# Tuning an antibody interface against acylphosphatase

The starting design is an antibody Fv modelled against an acylphosphatase from Planctomycetota. All structures and binding verdicts here are computed predictions, with no experiment behind them.

Target: MEKTALKVIFSGRVQGVGFRYNVLSLAGGYRISGYVRNLRDGTVELFAQGDESETEAFINAVCRRMDRYIQDQYRTIVPVEPAIKDFRIKY

Starting design: VH: QVQLVQSGAEVKKPGASVKVSCKASGYTYTNYRINWVRQAPGQGLEWIGVINIHKGRSWLDQKFKDRVTITVDKSTSTAYMELSSLRSEDTAVYYCARDSLLRSYLKYWGQGTLVTVSS VL: EIVLTQSPATLSLSPGERATLSCRASESDPSNVISSLNWFQQKPGQPPKLLIHADSYLQSGVPSRFSGSGSGTDFTLTISSLEPEDFAVYFCQQHQFRPITFGGGTKVEIK

Co-folded model of the target and the binder:
């Protein structure tokens, strides 16, 4: 079973709208680990890893839940981080 | 297969404007981005900006924000990049390039449009 | 803005030789560290062609003699045994943060 790690940078009205809390809430329904955090440029970074289908399903659920706030996103395949075992808000 | 076809070469004088078109064909998926990238003769690649087709929102590199407008006509699947107040250093081949929101890498490129700015 | 520095600027080699191209990323904000890189090939009169995404993932149709790797801010494209069609300019590129940036290029030319 091969893990996939994705990093997504969300742009738009994504800070100050409960974005990170919604992501954390959704993460509990998926077999993934990672983090979500605000960046200084006003974007939100989401890192998620797990089985490819689980990871894609999770990110797609975030996109559906937060669609009205998201104006663009960049999805990048990134190296897996084995030390990260849970999902949390990162500051 | 996805194709991006750009408008033909342009010769302009300093101070003029140019509008380059990029027509997308060969697919029905509308949730993608069109990037604009230029390359001066013998030089590297310089990103100008991008438009998210689905959301209709564009972003520009700060060096171009006052001179470039990026738009799209969804009915013709054509993106446009207009560069105003042309200078000789704007002489370059201008490319459009497409990525998708599923994987954000520039797989599909137009053939390029040479814009020459000379007095 | 993420600056990508490629080296060497020119690599003069013969067919059959191994080419090693380097790309180093720098950042002004520690929180905006890139974690993957793309590689493009460009021949005269043609648009850039995507070869590798996410450091090491070959695009469909790209020969297995091409490989990529990354460690920290240092990324490498390797061509194990140069073929005549491999003599071209190669660019690294990041797309995690706006503006999207490219390296200055490495020209691989026949010695």
């Amino acid at each position: 079973m091969e893990k996939t790690a994705l990093k997504v940078i969300f742009s738009g009205r994504v800070q100050g709208v409960g974005f990170r809390y919604n992501v954390l809430s959704l993460a509990g329904g998926y077999r993934i680990s990672g983090y979500v955090r605000n960046l200084r440029d006003g974007t939100v970074e989401l890192f998620a890893q797990g089985d490819e289908s689980e990871t894609e399903a999770f990110i797609n659920a975030v996109c559906r839940r937060m669609d009205r706030y998201i104006q663009d996103q960049y999805r990048t395949i990134v190296p897996v981080e084995p030390a990260i075992k849970d999902f949390r808000i990162k500051y | 297969q996805v194709q991006l076809v750009q408008s033909g070469a342009e010769v302009k004088k300093p101070g003029a404007s140019v509008k380059v078109s990029c027509k997308a064909s060969g697919y029905t998926y509308t949730n993608y981005r069109i990037n604009w990238v230029r390359q001066a003769p013998g030089q590297g690649l310089e990103w100008i900006g991008v438009i998210n087709i689905h959301k209709g929102r564009s972003w520009l590199d700060q060096k171009f924000k006052d001179r470039v407008t990026i738009t799209v006509d969804k009915s013709t699947s054509t993106a446009y990049m207009e560069l105003s107040s042309l200078r000789s250093e704007d002489t370059a081949v201008y490319y459009c390039a497409r990525d998708s929101l599923l994987r954000s890498y520039l797989k599909y490129w137009g053939q390029g449009t040479l814009v020459t700015v000379s007095s | 803005e993420i600056v990508l520095t490629q080296s060497p600027a020119t690599l003069s080699l013969s067919p059959g030789e191994r080419a090693t191209l380097s790309c180093r990323a720098s950042e002004s904000d520690p929180s905006n560290v890139i974690s993957s890189l793309n590689w493009f090939q460009q021949k005269p009169g043609q648009p850039p062609k995507l070869l590798i995404h996410a450091d090491s993932y070959l695009q469909s149709g790209v020969p297995s003699r091409f490989s990529g790797s990354g460690s920290g801010t240092d990324f490498t494209l390797t061509i194990s045994s140069l073929e005549p069609e491999d003599f071209a300019v190669y660019f690294c590129q990041q797309h995690q943060f706006r503006p999207i940036t490219f390296g200055g290029g490495t020209k691989v030319e026949i010695k």

H: and L: mark the antibody's heavy and light chains, numbered sequentially along each chain. Target residues have no prefix.

The Fv sits along the target strand from Q71 to I77. H:R33 and L:R98 form salt bridges with D72, several side chains surround Y74, and H:S104 pairs backbone to backbone with R75. On either side, H:K55 and H:R103 reach acidic helix residues. Each mutant is built on the best design so far, called the parent, and compared with it.

## 1. H:R33->E, H:S104->P, L:S35->G

In the parent, H:R33 in CDR-H1 pairs with D72, H:S104 in CDR-H3 holds the R75 backbone, and L:S35 in CDR-L1 hydrogen-bonds to K7. Judged against the parent, the mutant has greatly diminished predicted binding.

No reliable pose emerges. Plausibly, glutamate repels D72 and proline, lacking an amide hydrogen, disrupts the backbone pairing.

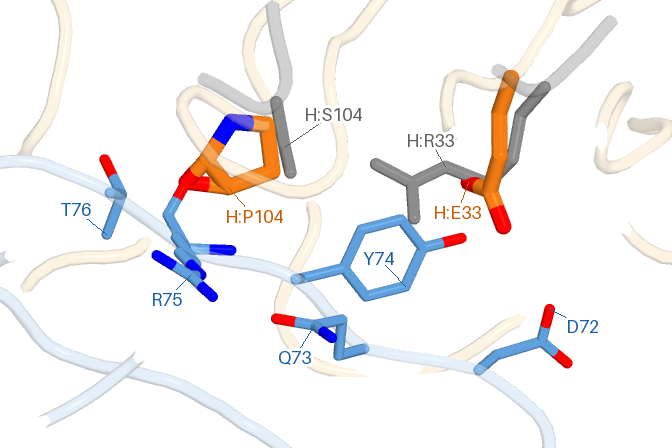
H:S104->P and H:R33->E near D72, Y74 and R75, with old side chains gray, new ones orange and target residues blue. These views use one predicted model apiece and draw its polar contacts as dashes; a bond that most other predictions lack is treated as absent in the text.

## 2. H:R33->L, H:K55->H, L:Q96->N

H:R33 pairs with D72, while H:K55 in CDR-H2 pairs with D67 and bonds to the D67 and I70 backbones. L:Q96 in CDR-L3 grazes K7 and I9. Evaluated for binding, this mutant gets a strongly unfavorable prediction.

Its placement is uncertain, but removing two positive charges that face aspartates is a likely cause.

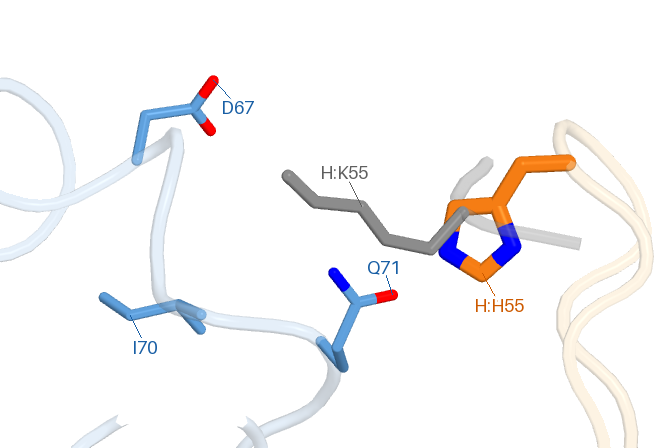
H:K55->H near D67, I70 and Q71, laid onto the parent's pose.

## 3. H:K55->Y, L:D29->Q, L:R98->T

H:K55 holds D67, L:D29 brushes R40, and L:R98 in CDR-L3 contacts S11, D72 and Y74. Should the binder carry these substitutions, its affinity is expected to fall sharply.

The complex cannot be modelled reliably. Neither tyrosine nor threonine can replace a salt bridge, which may explain the loss.

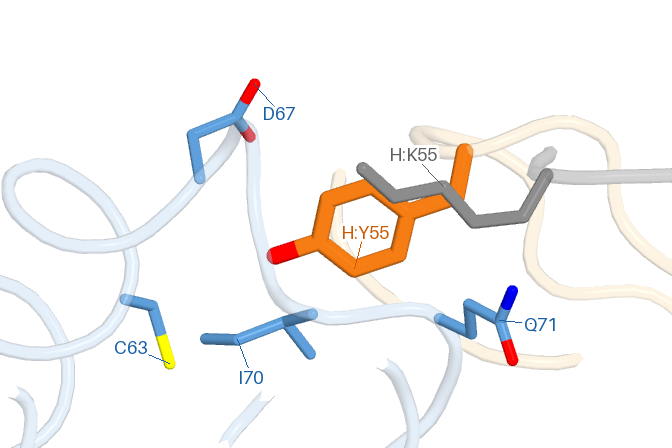
H:K55->Y beside C63, D67, I70 and Q71.

## 4. H:R33->K, H:R103->Y, L:I34->Y, L:F97->M

H:R33 contacts D72, Q73 and Y74. H:R103 in CDR-H3 pairs with E52 and E56 and rests on I77. L:I34 has no stable partner, and L:F97 skims L39. The predicted interaction with the target benefits, and this mutant becomes the parent.

H:K33 keeps the D72 salt bridge, and H:Y103 lies along R75, T76 and I77. L:Y34 bonds to K7 and E81, while L:M97 fits against L39, R40 and D41. Elsewhere, H:Y105 and L:E27 gain contacts and a few light-chain contacts lapse. Broader packing may outweigh the lost salt bridges, though no single substitution can be credited.

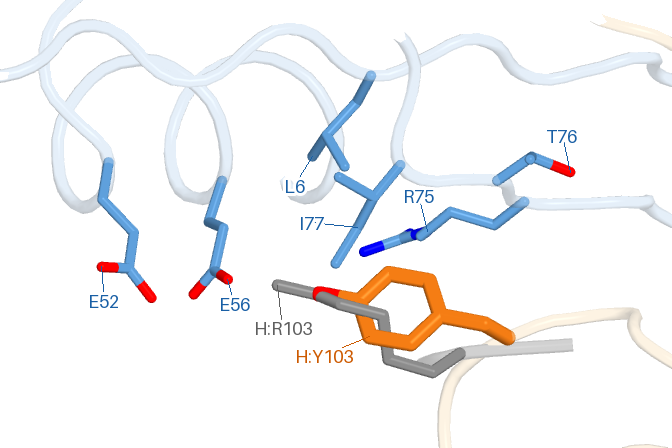
H:R103->Y among E52, E56, R75, T76 and I77.

## 5. H:K33->H, L:H53->T, L:M97->E

H:K33 pairs with D72, framework residue L:H53 bonds to the I77 backbone, and L:M97 covers L39 to D41. In the prediction, these substitutions appear to impair binding severely.

The pose shifts. H:H33 keeps only a hydrogen bond to D72, and the other two new residues hardly reach the target. The lost charge pairing and packing probably both matter.

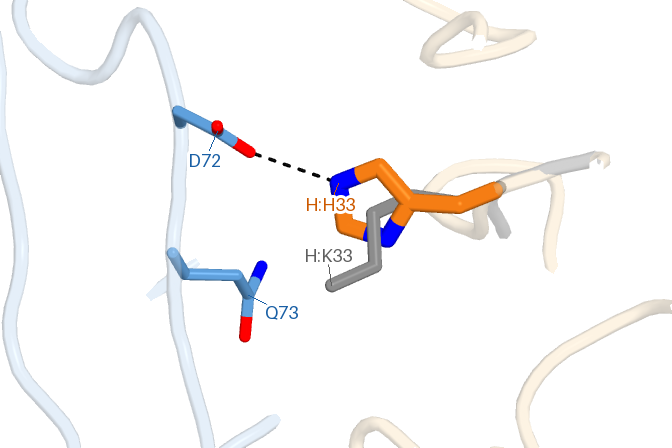
H:K33->H near D72 and Q73, with the parent laid onto the mutant's pose.

## 6. H:K55->M, L:S31->W, L:S35->E, L:H53->L

H:K55 holds D67 and I70, L:S31 bonds to R37, L:S35 contacts K7 and V78, and L:H53 bonds to I77. The computed effect is highly unfavorable for binding.

No dependable structure results. Methionine has roughly lysine's reach without its charge, and trading several polar partners for hydrophobic ones may be too costly.

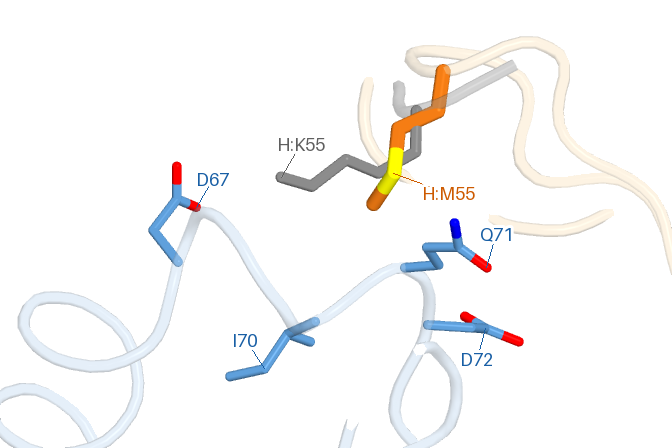
H:K55->M near D67, I70 and Q71, laid onto the parent's pose.

## 7. H:Y103->E, H:S104->E, L:S35->E

H:Y103 and H:S104 together cover Y74 to I77, and L:S35 touches K7 and V78. Relative to the parent, the glutamates confer much weaker predicted binding.

The binding mode is unresolved. Carboxylates are costly to bury against a strand, and nearby E56 may add repulsion.

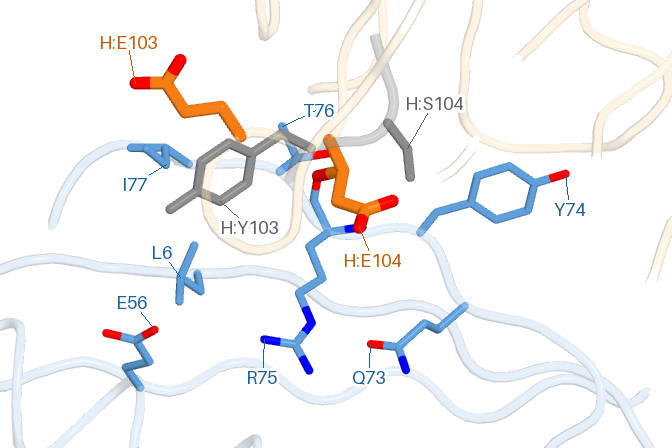
H:S104->E and H:Y103->E beside E56 and the strand from Q73 to I77.

## 8. H:K33->I, H:N52->Q, H:K55->S, H:Y103->W

H:K33 and CDR-H2 residue H:N52 engage D72, H:K55 engages D67, and H:Y103 lies on R75 to I77. The computed call on binding is strongly unfavorable.

The mutant finds no convincing pose. Losing both lysines could account for that, so it says little about tryptophan at H:103.

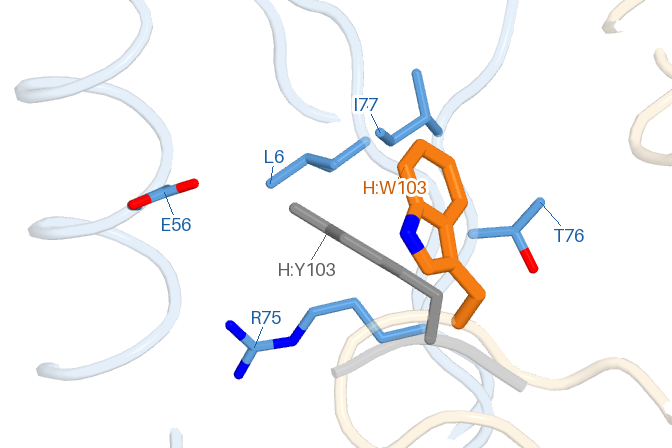
H:Y103->W near L6, R75, T76 and I77, laid onto the parent's pose.

## 9. H:S104->W, L:S31->Y, L:I100->W

H:S104 sits against Y74 and R75, L:S31 bonds to R37, and L:I100 has no lasting contact. With these aromatics in place, affinity is expected to drop steeply.

The new contacts cannot be assigned. One possibility is that tryptophan at H:104 pushes the paired backbones apart.

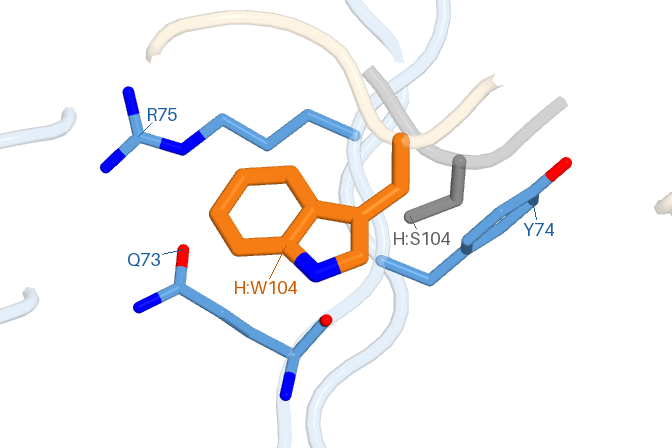
H:S104->W beside Q73, Y74 and R75.

## 10. H:W59->Y, L:H53->K, L:Q96->D

H:W59 in CDR-H2 rests on S11, Q71 and D72, and L:H53 bonds to I77. L:Q96 now bonds to K7 and E45 and touches L39. The modelled interaction suffers badly.

Without a trustworthy pose, explanations are tentative: aspartate may repel E45, and tyrosine offers less surface than tryptophan.

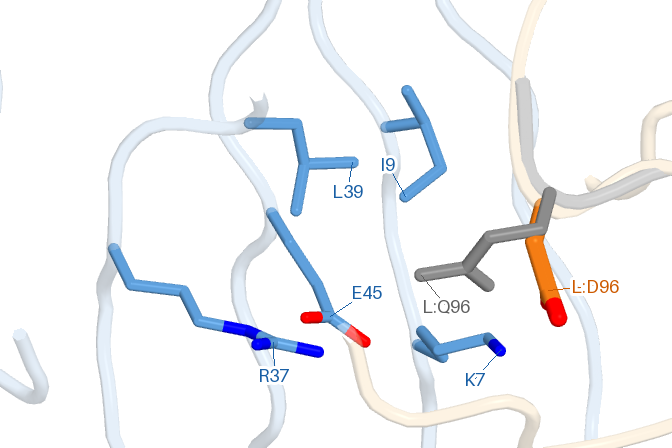
L:Q96->D near K7, L39 and E45, laid onto the parent's pose.

## 11. H:N52->Y, H:K55->Y, L:Y34->K, L:S56->M

H:N52 and H:K55 hold D72 and D67 respectively, L:Y34 bonds to K7 and E81, and L:S56 in CDR-L2 grazes P79. These substitutions appear to weaken predicted binding drastically.

No clear placement emerges. Two new rings may crowd CDR-H2, and D67 again loses its positive partner.

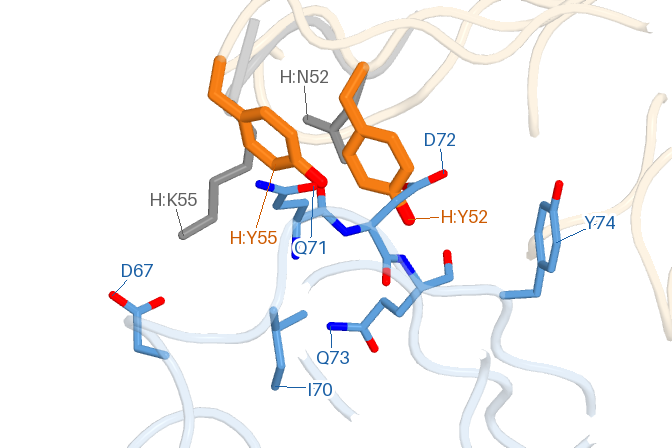
H:N52->Y and H:K55->Y near D67, Q71 and D72, laid onto the parent's pose.

## 12. L:S31->K, L:S35->T, L:M97->R

L:S31 bonds to R37, L:S35 contacts K7 and V78, and L:M97 covers L39 to D41. The predicted effect on binding is about neutral, so the parent stays.

In a shifted pose, L:K31 and L:R97 have no stable partners, and L:T35 only brushes Y74 and T76. H:H54 reaches D67 and H:L102 meets L6 and E52, perhaps offsetting these losses and a looser hold on D72.

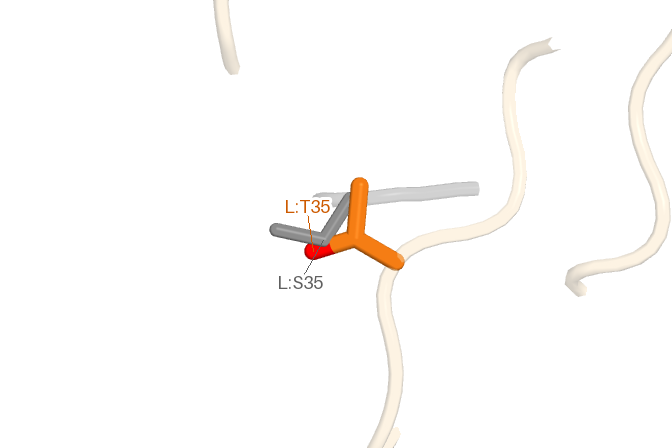
L:S35->T, with the parent laid onto the mutant's pose and no target residue close enough to draw.

## 13. H:R57->N, L:V33->Y, L:P99->S

H:R57 in CDR-H2 leans on Q71, while L:V33 and L:P99 make no consistent contact. Judged against the parent, the mutant has improved predicted binding and replaces it.

H:N57 bonds to the Q71 backbone, but neither new light-chain residue engages the target. The pose shifts, bringing H:H54 to D67, H:L102 to E56 and H:S104 against R75, while some D72 contacts lapse. The gain may come from this reseating, although the contacts do not single out a cause.

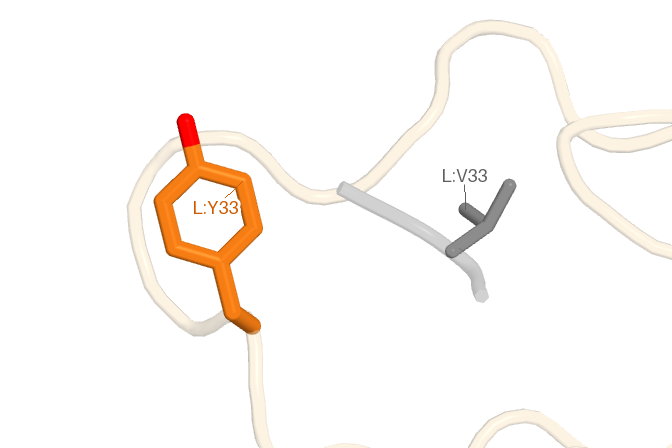
L:V33->Y, with the earlier binder laid onto the mutant's pose and no target residue close enough to draw.

## 14. H:N57->T, H:S104->E, L:S35->V

H:N57 bonds to Q71, H:S104 holds Y74 and R75, and L:S35 now skims Y74. On evaluation, the prediction for binding is strongly unfavorable.

H:E104 and L:V35 make no stable contact, H:T57 scarcely reaches Q71, and L:S36 and L:M97 lose strand contacts. Every mutant replacing H:S104 fares poorly, suggesting that this site suits a small hydrogen-bonding residue, though it is never changed alone.

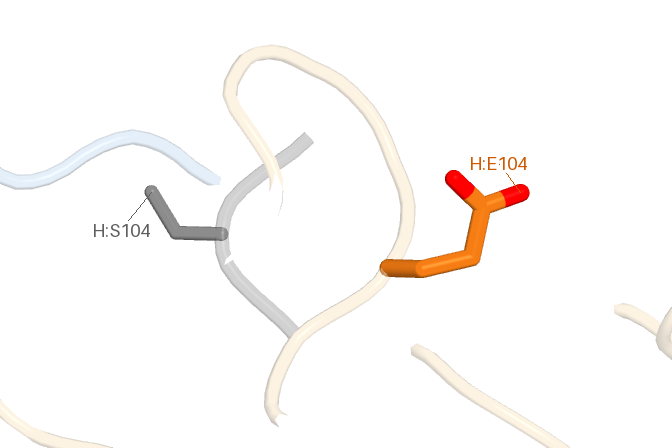
H:S104->E, with the parent laid onto the mutant's pose and no target residue close enough to draw.

## 15. H:L101->E, L:N32->D, L:S36->E

H:L101 in CDR-H3 lightly touches E56 and R75. In CDR-L1, L:N32 has no stable partner and L:S36 bonds through its backbone to Y74. Should the binder carry these substitutions, its affinity is predicted to rise, so they are kept.

L:E36 hydrogen-bonds to T76 and packs against it, while H:E101 stays marginal and L:D32 unengaged. L:Y33 gains K7 and D41, and H:K33 gains Y74, although H:N57 loses its bond to the Q71 backbone and some packing elsewhere lapses. Glutamate's reach to the T76 hydroxyl is a plausible contributor, but is not tested alone.

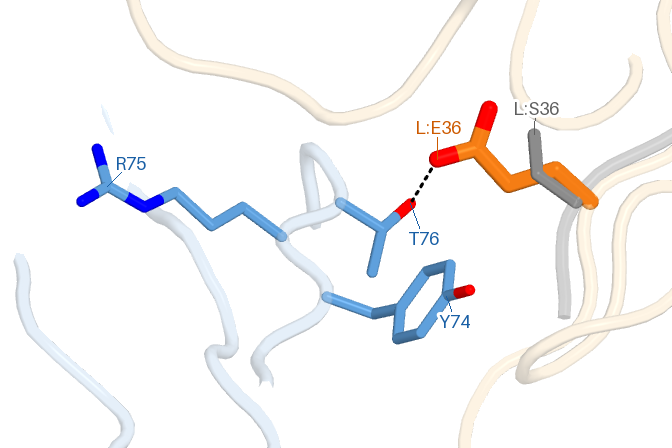
L:S36->E beside Y74, R75 and T76.

## The resulting design

Mutant 15 is the best overall, combining the substitutions of mutants 4, 13 and 15. Its interface is modelled with confidence, and its predicted binding is far better than the starting design's.

Final design: VH: QVQLVQSGAEVKKPGASVKVSCKASGYTYTNYKINWVRQAPGQGLEWIGVINIHKGNSWLDQKFKDRVTITVDKSTSTAYMELSSLRSEDTAVYYCARDSELYSYLKYWGQGTLVTVSS VL: EIVLTQSPATLSLSPGERATLSCRASESDPSDYYSELNWFQQKPGQPPKLLIHADSYLQSGVPSRFSGSGSGTDFTLTISSLEPEDFAVYFCQQHQMRSITFGGGTKVEIK

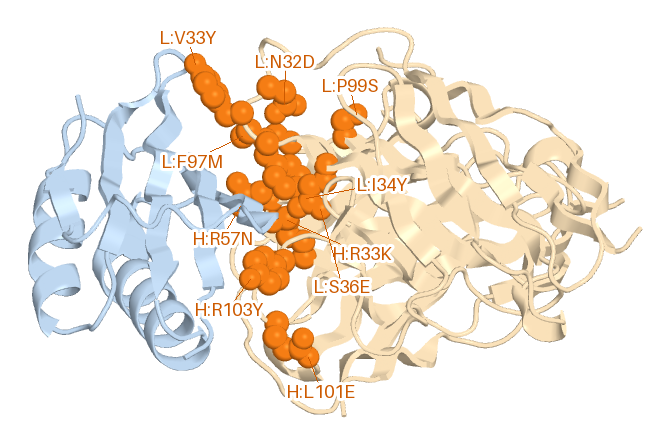
The final complex, with the target pale blue, the binder pale orange and side chains that differ from the start as orange spheres.

## What this target wants

The predictions favor a binder that follows the strand from Q71 to I77 and meets the aspartates at one end with positive charges. Lysine or arginine at H:33 pairs with D72, supported by H:N52 and H:W59, and H:K55 pairs with D67, supported by H:H54. At the center, the small H:S104 allows backbone pairing with R75.

Around these anchors, the models favor aromatic and hydrophobic cover. H:L102 and H:Y103 lie over L6, with H:Y103, L:H53 and L:Y57 around I77. L:Y34, L:H95, L:M97 and L:R98 surround Y74, and L:Y33 covers I9 and L39. L:E36 gives T76 a hydrogen-bond partner.

Because the substitutions come in groups, rules for single positions remain inferences. The predictions argue against removing the positive charge at H:33 or H:55, and against proline, glutamate or tryptophan at H:104. They favor keeping those anchors while varying the loosely engaged loop positions around them.